Nanobody changes against a NifB/NifX family protein

The target was a NifB/NifX family molybdenum-iron cluster-binding protein from Sporomusaceae, or possibly one domain of it. Its binding site combined strands and helices into a largely hydrophobic surface with some charged and polar side chains. All structures and binding effects described here were predicted by computation, and none was measured.

Target sequence: MARKVAIASSDGVFINQHFGRAQQFQIYALDAQLQKFVLEEVRQTQGICSQQQHQPSLLSEKVAALSDCQMVLASRIGPGAADALLERGIEPYVVADFIEDALEKIAVFWQRQRRFFS

Starting nanobody (VHH) sequence: QVQLQESGGGLVQAGGSLRLSCTASGRTSIIVDMGWFRQAPGKEREFVATVNLIFGSTDYADSVKGRFTISRDNAKNTVYLQMNSLKPEDTAVYYCAARGPGRSGSLGGYQYWGQGTQVTVSS

Residues were numbered sequentially along each chain, without an antibody scheme. In the starting model, binder I54 and F55 in CDR2 together covered target L73, Y93, V95, A102, K105, I106 and F109. In CDR1, binder R27, S29 and V32 lay against target F116, R112 and F109, respectively. CDR3 met target E91 through binder P101 and a backbone hydrogen bond from G102. This design began as the current lead, and every change was made in the binder.

V32→P, in CDR1, was predicted to be harmful. Valine had rested against target F109, whereas proline lay against target E91, and binder N52 gained contact with target Y93. Proline restricts the backbone, so it may have repositioned the loop, trading a well-matched hydrophobic contact for a less suitable one with an acidic residue.

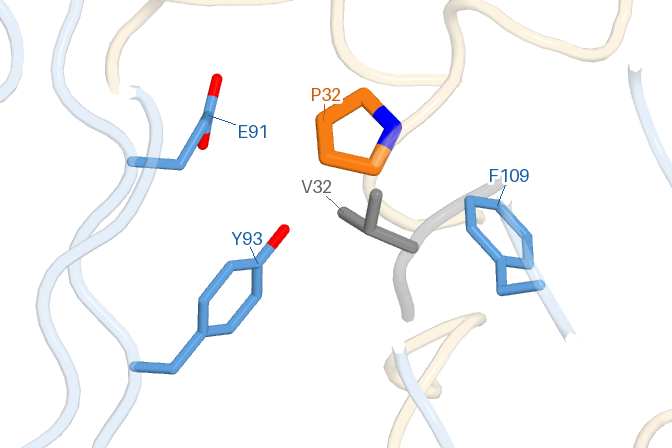
V32→P beside target E91, Y93 and F109, with the old side chain in gray, the new one in orange and target residues in blue. Throughout, dashed lines are the polar contacts of just the one model drawn; the description keeps to bonds found in a majority of the models.

G105→R, in CDR3, left predicted binding about the same. Where glycine had made no lasting contact, arginine reached target L86 and P92, formed a salt bridge with E91 and hydrogen-bonded to the P92 backbone. Binder N52 also met target Y93. However, binder D33 came close to target E91, and repulsion between these acids may have offset the gains. The mutant was not kept.

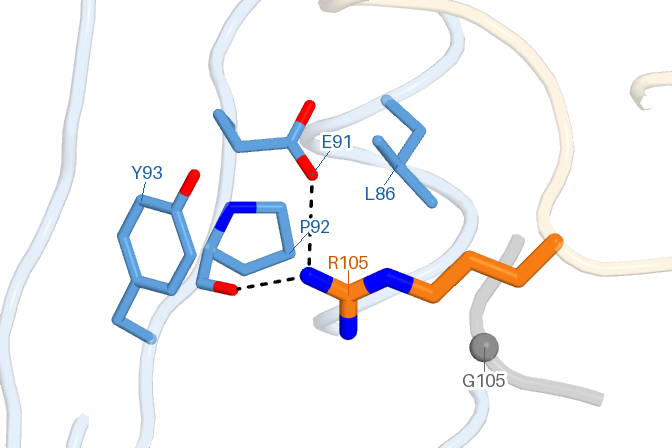
G105→R with target L86, E91, P92 and Y93.

I54→L/F55→V/R99→Y was expected to hurt greatly. The mutant could not be placed reliably on the target, so its contacts were unknown. Binder R99 had only grazed target E91, while I54 and F55 had covered the hydrophobic patch. Reshaping that pair was a plausible cause, although the three changes could not be separated.

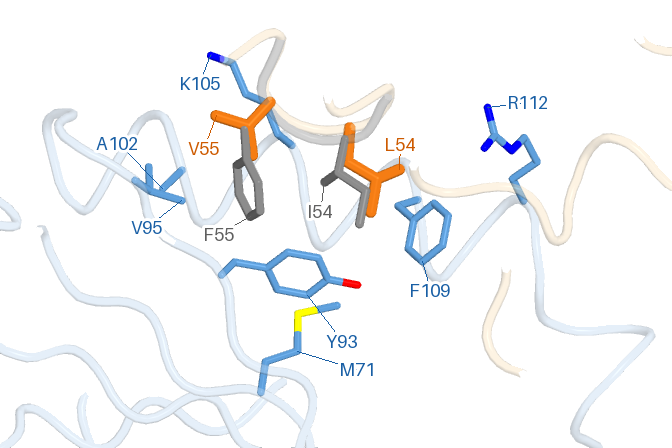
I54→L/F55→V overlaid on the earlier pose, near target Y93, V95, A102 and F109.

S29→A was predicted to be tolerated, with no clear gain. Serine had touched target R112, while alanine lay against target F116 and made a backbone hydrogen bond to Q113. The serine hydroxyl therefore seemed dispensable in this part of CDR1. The current lead stayed as it was.

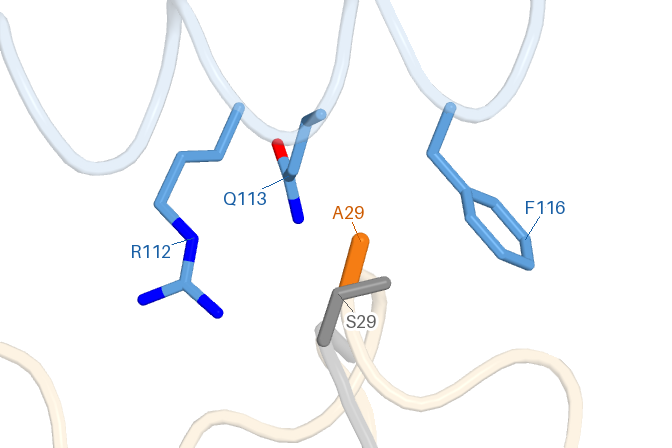
S29→A with target R112, Q113 and F116.

With I54→F/S57→P/G102→S, predicted binding was far weaker, and no dependable bound arrangement emerged. Binder I54 had sat among target Y93, K105, I106 and F109, S57 had brushed target V94, and G102 had hydrogen-bonded to target E91. A bulkier ring, a stiffer CDR2 backbone or the loss of glycine's flexibility could each have interfered.

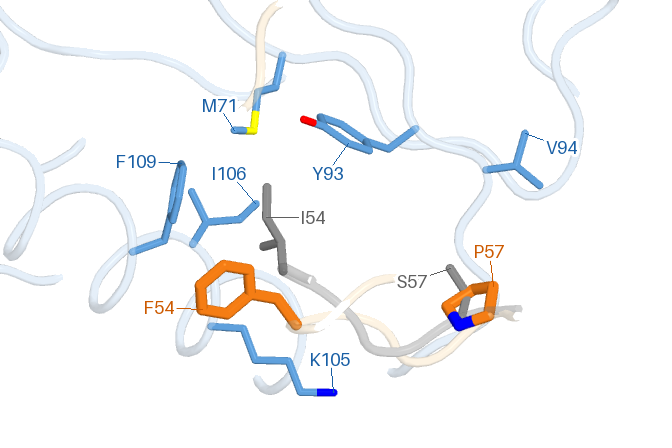
I54→F/S57→P with target Y93, V94, I106 and F109.

S29→D/I54→Q/G102→M was predicted to be severely damaging. The model offered no trustworthy new contacts. Glutamine put a polar amide where isoleucine had met the hydrophobic patch, which is usually costly without hydrogen-bond partners. The changes near target R112 and E91 could also have contributed.

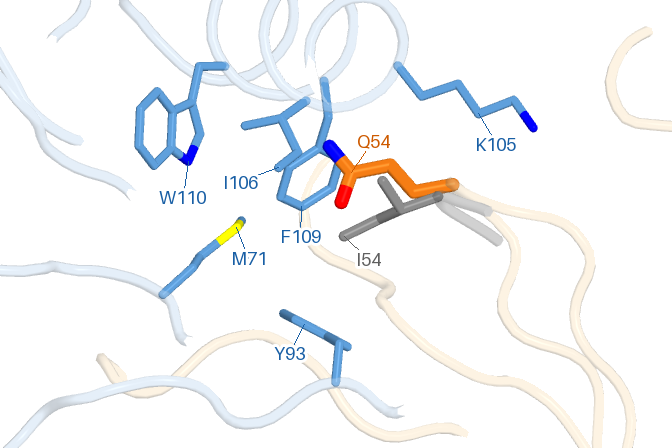
I54→Q superimposed on the earlier pose, among target Y93, I106, F109 and W110.

I31→V was predicted to be harmless but brought no advantage, and it was not carried forward. Isoleucine had only skimmed target F109 and R112, and the shorter valine still skimmed F109. Contacts of binder S29 with target R112 and of binder I54 with target K105 disappeared, which suggested that neither mattered much.

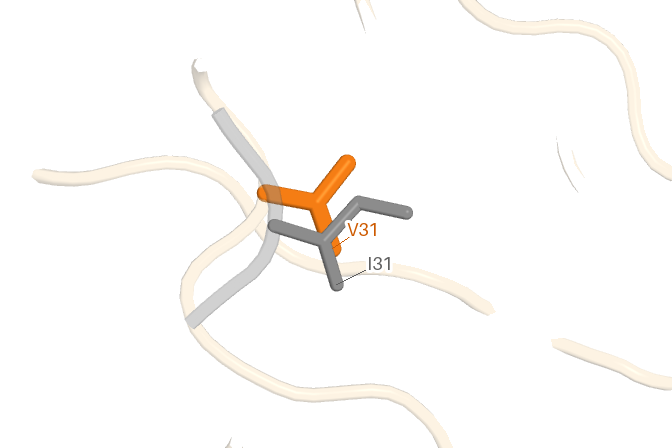
I31→V, with no target residue close enough to be drawn.

F55→Y made predicted binding much weaker. Phenylalanine had nestled between target strand residues L73, Y93 and V95 and helix residues A102, K105 and I106, but the tyrosine mutant had no convincing placement. Since the only addition was a hydroxyl, the pocket probably lacked either room or a polar partner for it.

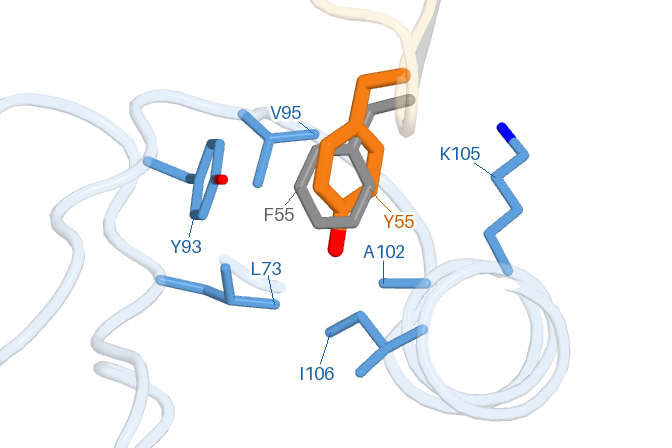
F55→Y with target L73, Y93, V95, A102, K105 and I106.

N52→F, also in CDR2, was expected to hurt badly. Asparagine had made only glancing contact with target Y93, yet replacing it left the binding arrangement unresolved. The large ring may have crowded the interface or distorted the loop carrying binder I54 and F55. The old contact alone did not explain so large an effect.

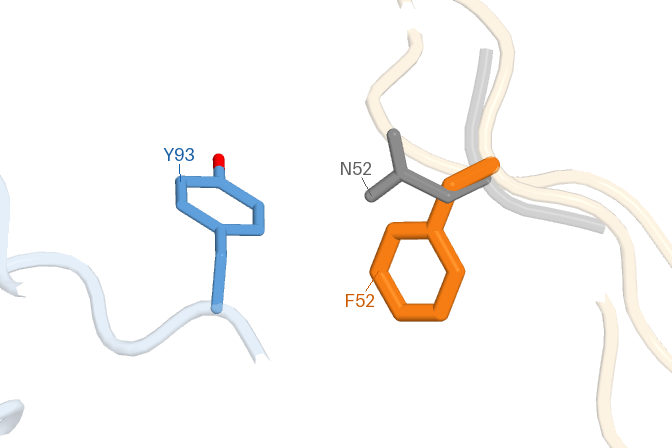
N52→F laid over the earlier pose, beside target Y93.

I54→F/S57→T/R99→K was predicted to be very harmful, and the complex could not be modelled with confidence. The changes at binder 57 and 99 were conservative, at residues that had scarcely reached target V94 and E91. Suspicion thus fell on the ring at 54, though it was not tested alone.

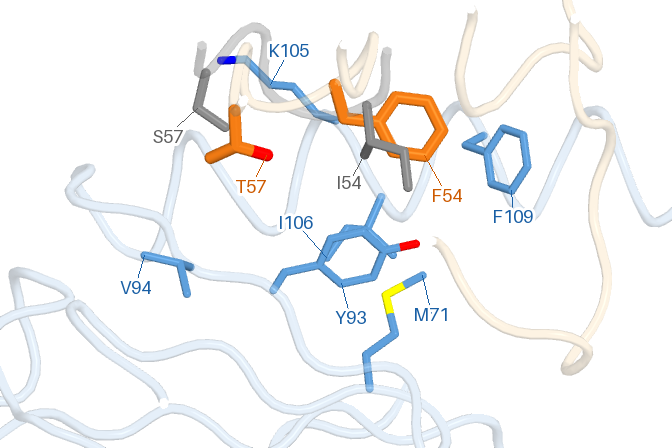
I54→F/S57→T with target M71, Y93, V94 and F109.

S29→E/P101→F/G105→R was predicted to be advantageous and became the current lead. Binder residue 29 moved its contact from target R112 to Q113, adding a backbone hydrogen bond. F101 kept proline's contact with target E91 and extended to Q70 and M71. R105 again lay against target L86 and P92, with the salt bridge to E91 and the hydrogen bond to the P92 backbone. Broader CDR3 coverage plausibly helped, but G105→R alone had been neutral, and no single change could be credited.

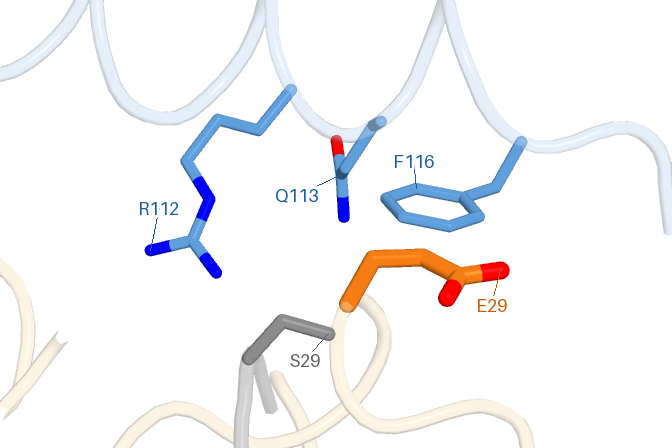
S29→E with target R112, Q113 and F116.

For E29→L/F55→S/G102→W, predicted binding was far weaker than for the new lead, and no reliable complex was obtained. Serine was presumably too small and polar for the pocket that binder F55 had filled. The other changes may also have disturbed the backbone hydrogen bonds to target Q113 and E91.

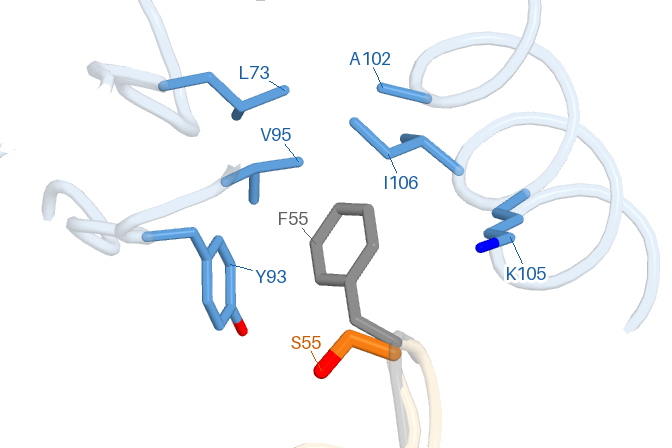
F55→S overlaid on the earlier pose, among target L73, Y93, V95 and I106.

G102→D was predicted to be damaging. Glycine's backbone hydrogen bond to target E91 vanished, and aspartate found no stable contact in its place. Binder R105 also lost its packing and hydrogen bond with target P92. Repulsion from E91, or the loss of a backbone shape suited to glycine, may have displaced this stretch of CDR3.

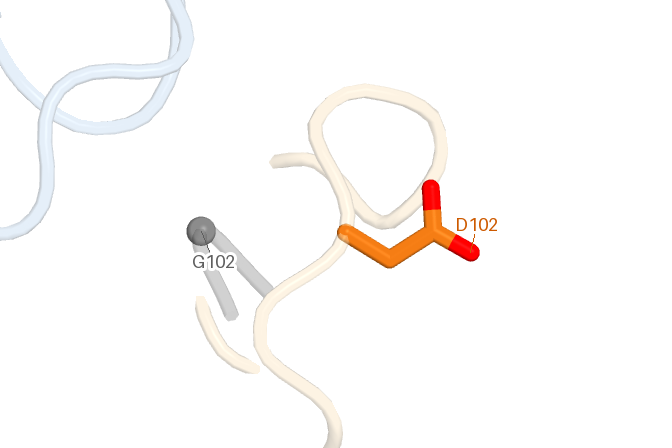
G102→D with the old binder laid onto the new pose and no target residue near enough to draw.

E29→Y/I54→W/F55→M was expected to hurt severely. The mutant's position on the target was too uncertain to interpret. Both CDR2 residues remained hydrophobic, so the patch around target Y93 and I106 may have required a particular shape as well. An effect of the tyrosine near target Q113 could not be excluded.

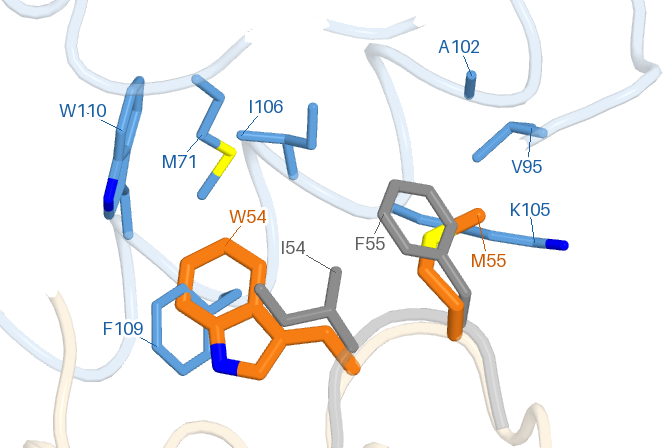
I54→W/F55→M superimposed on the earlier pose, near target V95, I106, F109 and W110.

V32→D/N52→Y/I54→P was predicted to be highly damaging. Binder D32 exchanged valine's packing against target F109 for a hydrogen bond to W110. Binder Y52 reached target M71 and Y93, and F101 gained target W110, but P54 retained only target F109. The hydrogen bond from binder E29 to target Q113 was lost, as were R105's salt bridge to target E91 and its packing against P92. The new contacts apparently could not repay losses across all three loops.

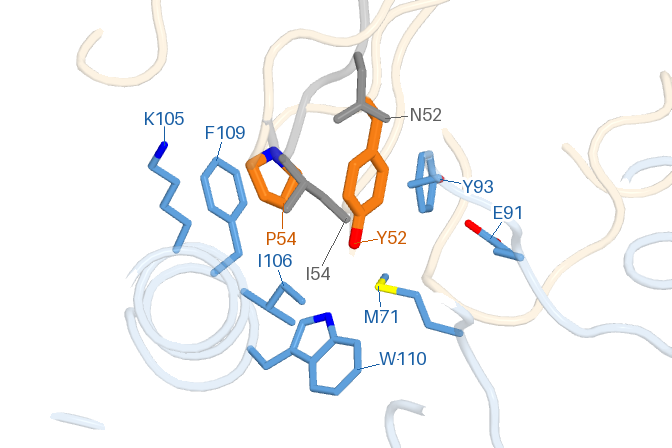
N52→Y/I54→P with target M71, Y93, F109 and W110.

E29→M was predicted to be helpful, and this mutant became the current lead. Methionine gave up glutamate's contacts with target Q113 and made no persistent ones itself. Instead, neighboring binder I30 settled against target F109, W110 and Q113, while binder I54 lost target K105. The benefit therefore seemed indirect, perhaps from a CDR1 rearrangement that brought isoleucine onto the helix's aromatic side chains.

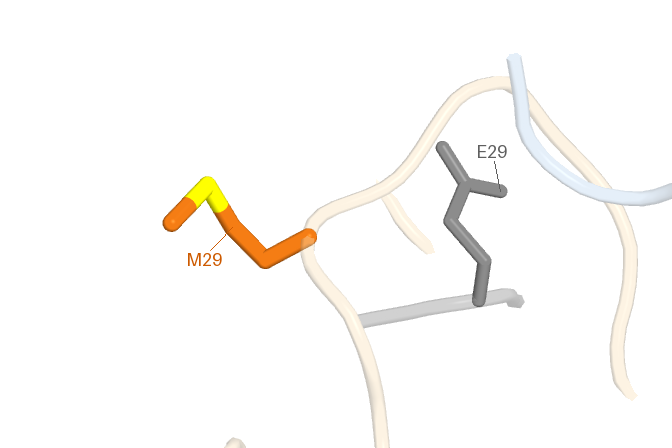
E29→M with the old binder overlaid on the new pose and no target residue within drawing range.

S104→I, in CDR3, gave weaker predicted binding. Neither serine nor isoleucine held a consistent contact with the target, so the contacts did not explain the result. A branched hydrophobic side chain may simply have suited the loop less well.

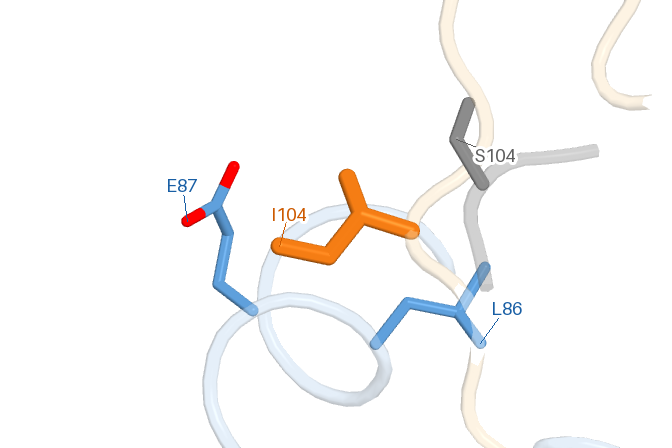
S104→I with target L86 and E87.

G26→E/I31→T/I54→F was predicted to be very harmful. Binder residue 26 stayed peripheral, brushing target F116 instead of F117. In the current lead, I31 had made a backbone hydrogen bond to target Q113 and rested on F117, whereas threonine only grazed F109 and Q113. F54 kept target I106 and F109 but exchanged Y93 for M71 and W110. Binder N52 gained a hydrogen bond to target Y93, but I30, F55 and F101 lost target F109, L73 and Q70, respectively. A loosened CDR1 and a crowded CDR2 could both have contributed.

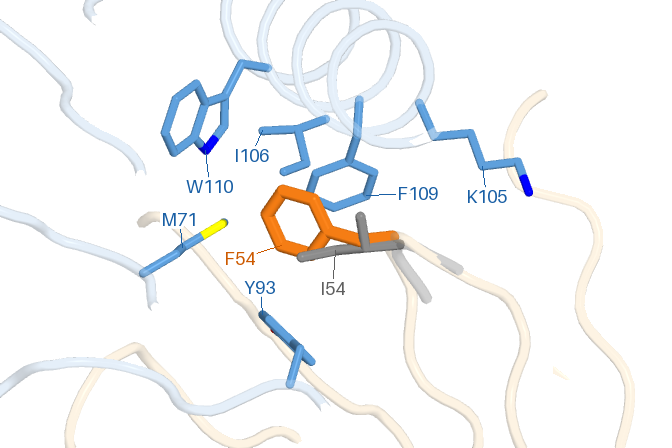
I54→F with target M71, Y93, I106, F109 and W110.

The best design overall carried S29→M/P101→F/G105→R relative to the start, and its predicted binding was far stronger, with a confidently modelled interface.

Final sequence: QVQLQESGGGLVQAGGSLRLSCTASGRTMIIVDMGWFRQAPGKEREFVATVNLIFGSTDYADSVKGRFTISRDNAKNTVYLQMNSLKPEDTAVYYCAARGFGRSRSLGGYQYWGQGTQVTVSS

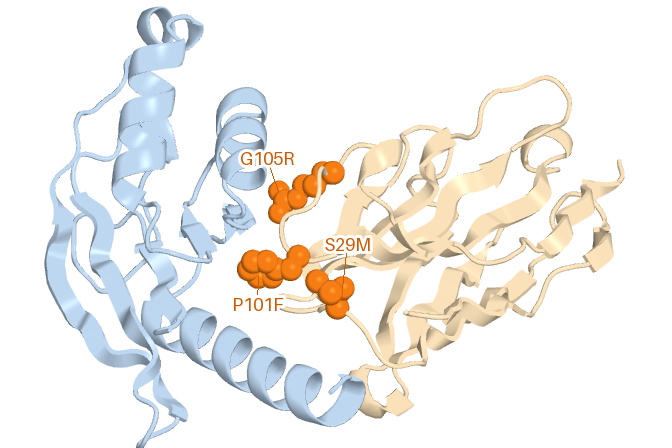
The whole final complex, with the target in pale blue, the binder in pale orange and the side chains that differ from the start as orange spheres.

The predictions favored a closely fitted hydrophobic center in CDR2, with binder F55 between the target's strands and helix, and I54 against target Y93, I106 and F109. Position 55 did not accept even an added hydroxyl. Every mutant that replaced I54 fared far worse, although each carried other changes too. Beside target Y93, the compact asparagine at binder 52 was preferred to an aromatic ring.

In CDR1, the favored arrangement placed aliphatic I30, I31 and V32 along target F109, W110, Q113 and F117, with methionine at 29 apparently helping indirectly. Binder framework residue N74 also met target R112. In CDR3, it surrounded target E91 with salt bridges from R99 and R105, a backbone hydrogen bond from G102 and the side chain of F101, which also reached target Q70 and M71. The predictions argued against proline at binder 32, aspartate at 102, isoleucine at 104, and new contacts gained at the expense of the fit of I54 and F55.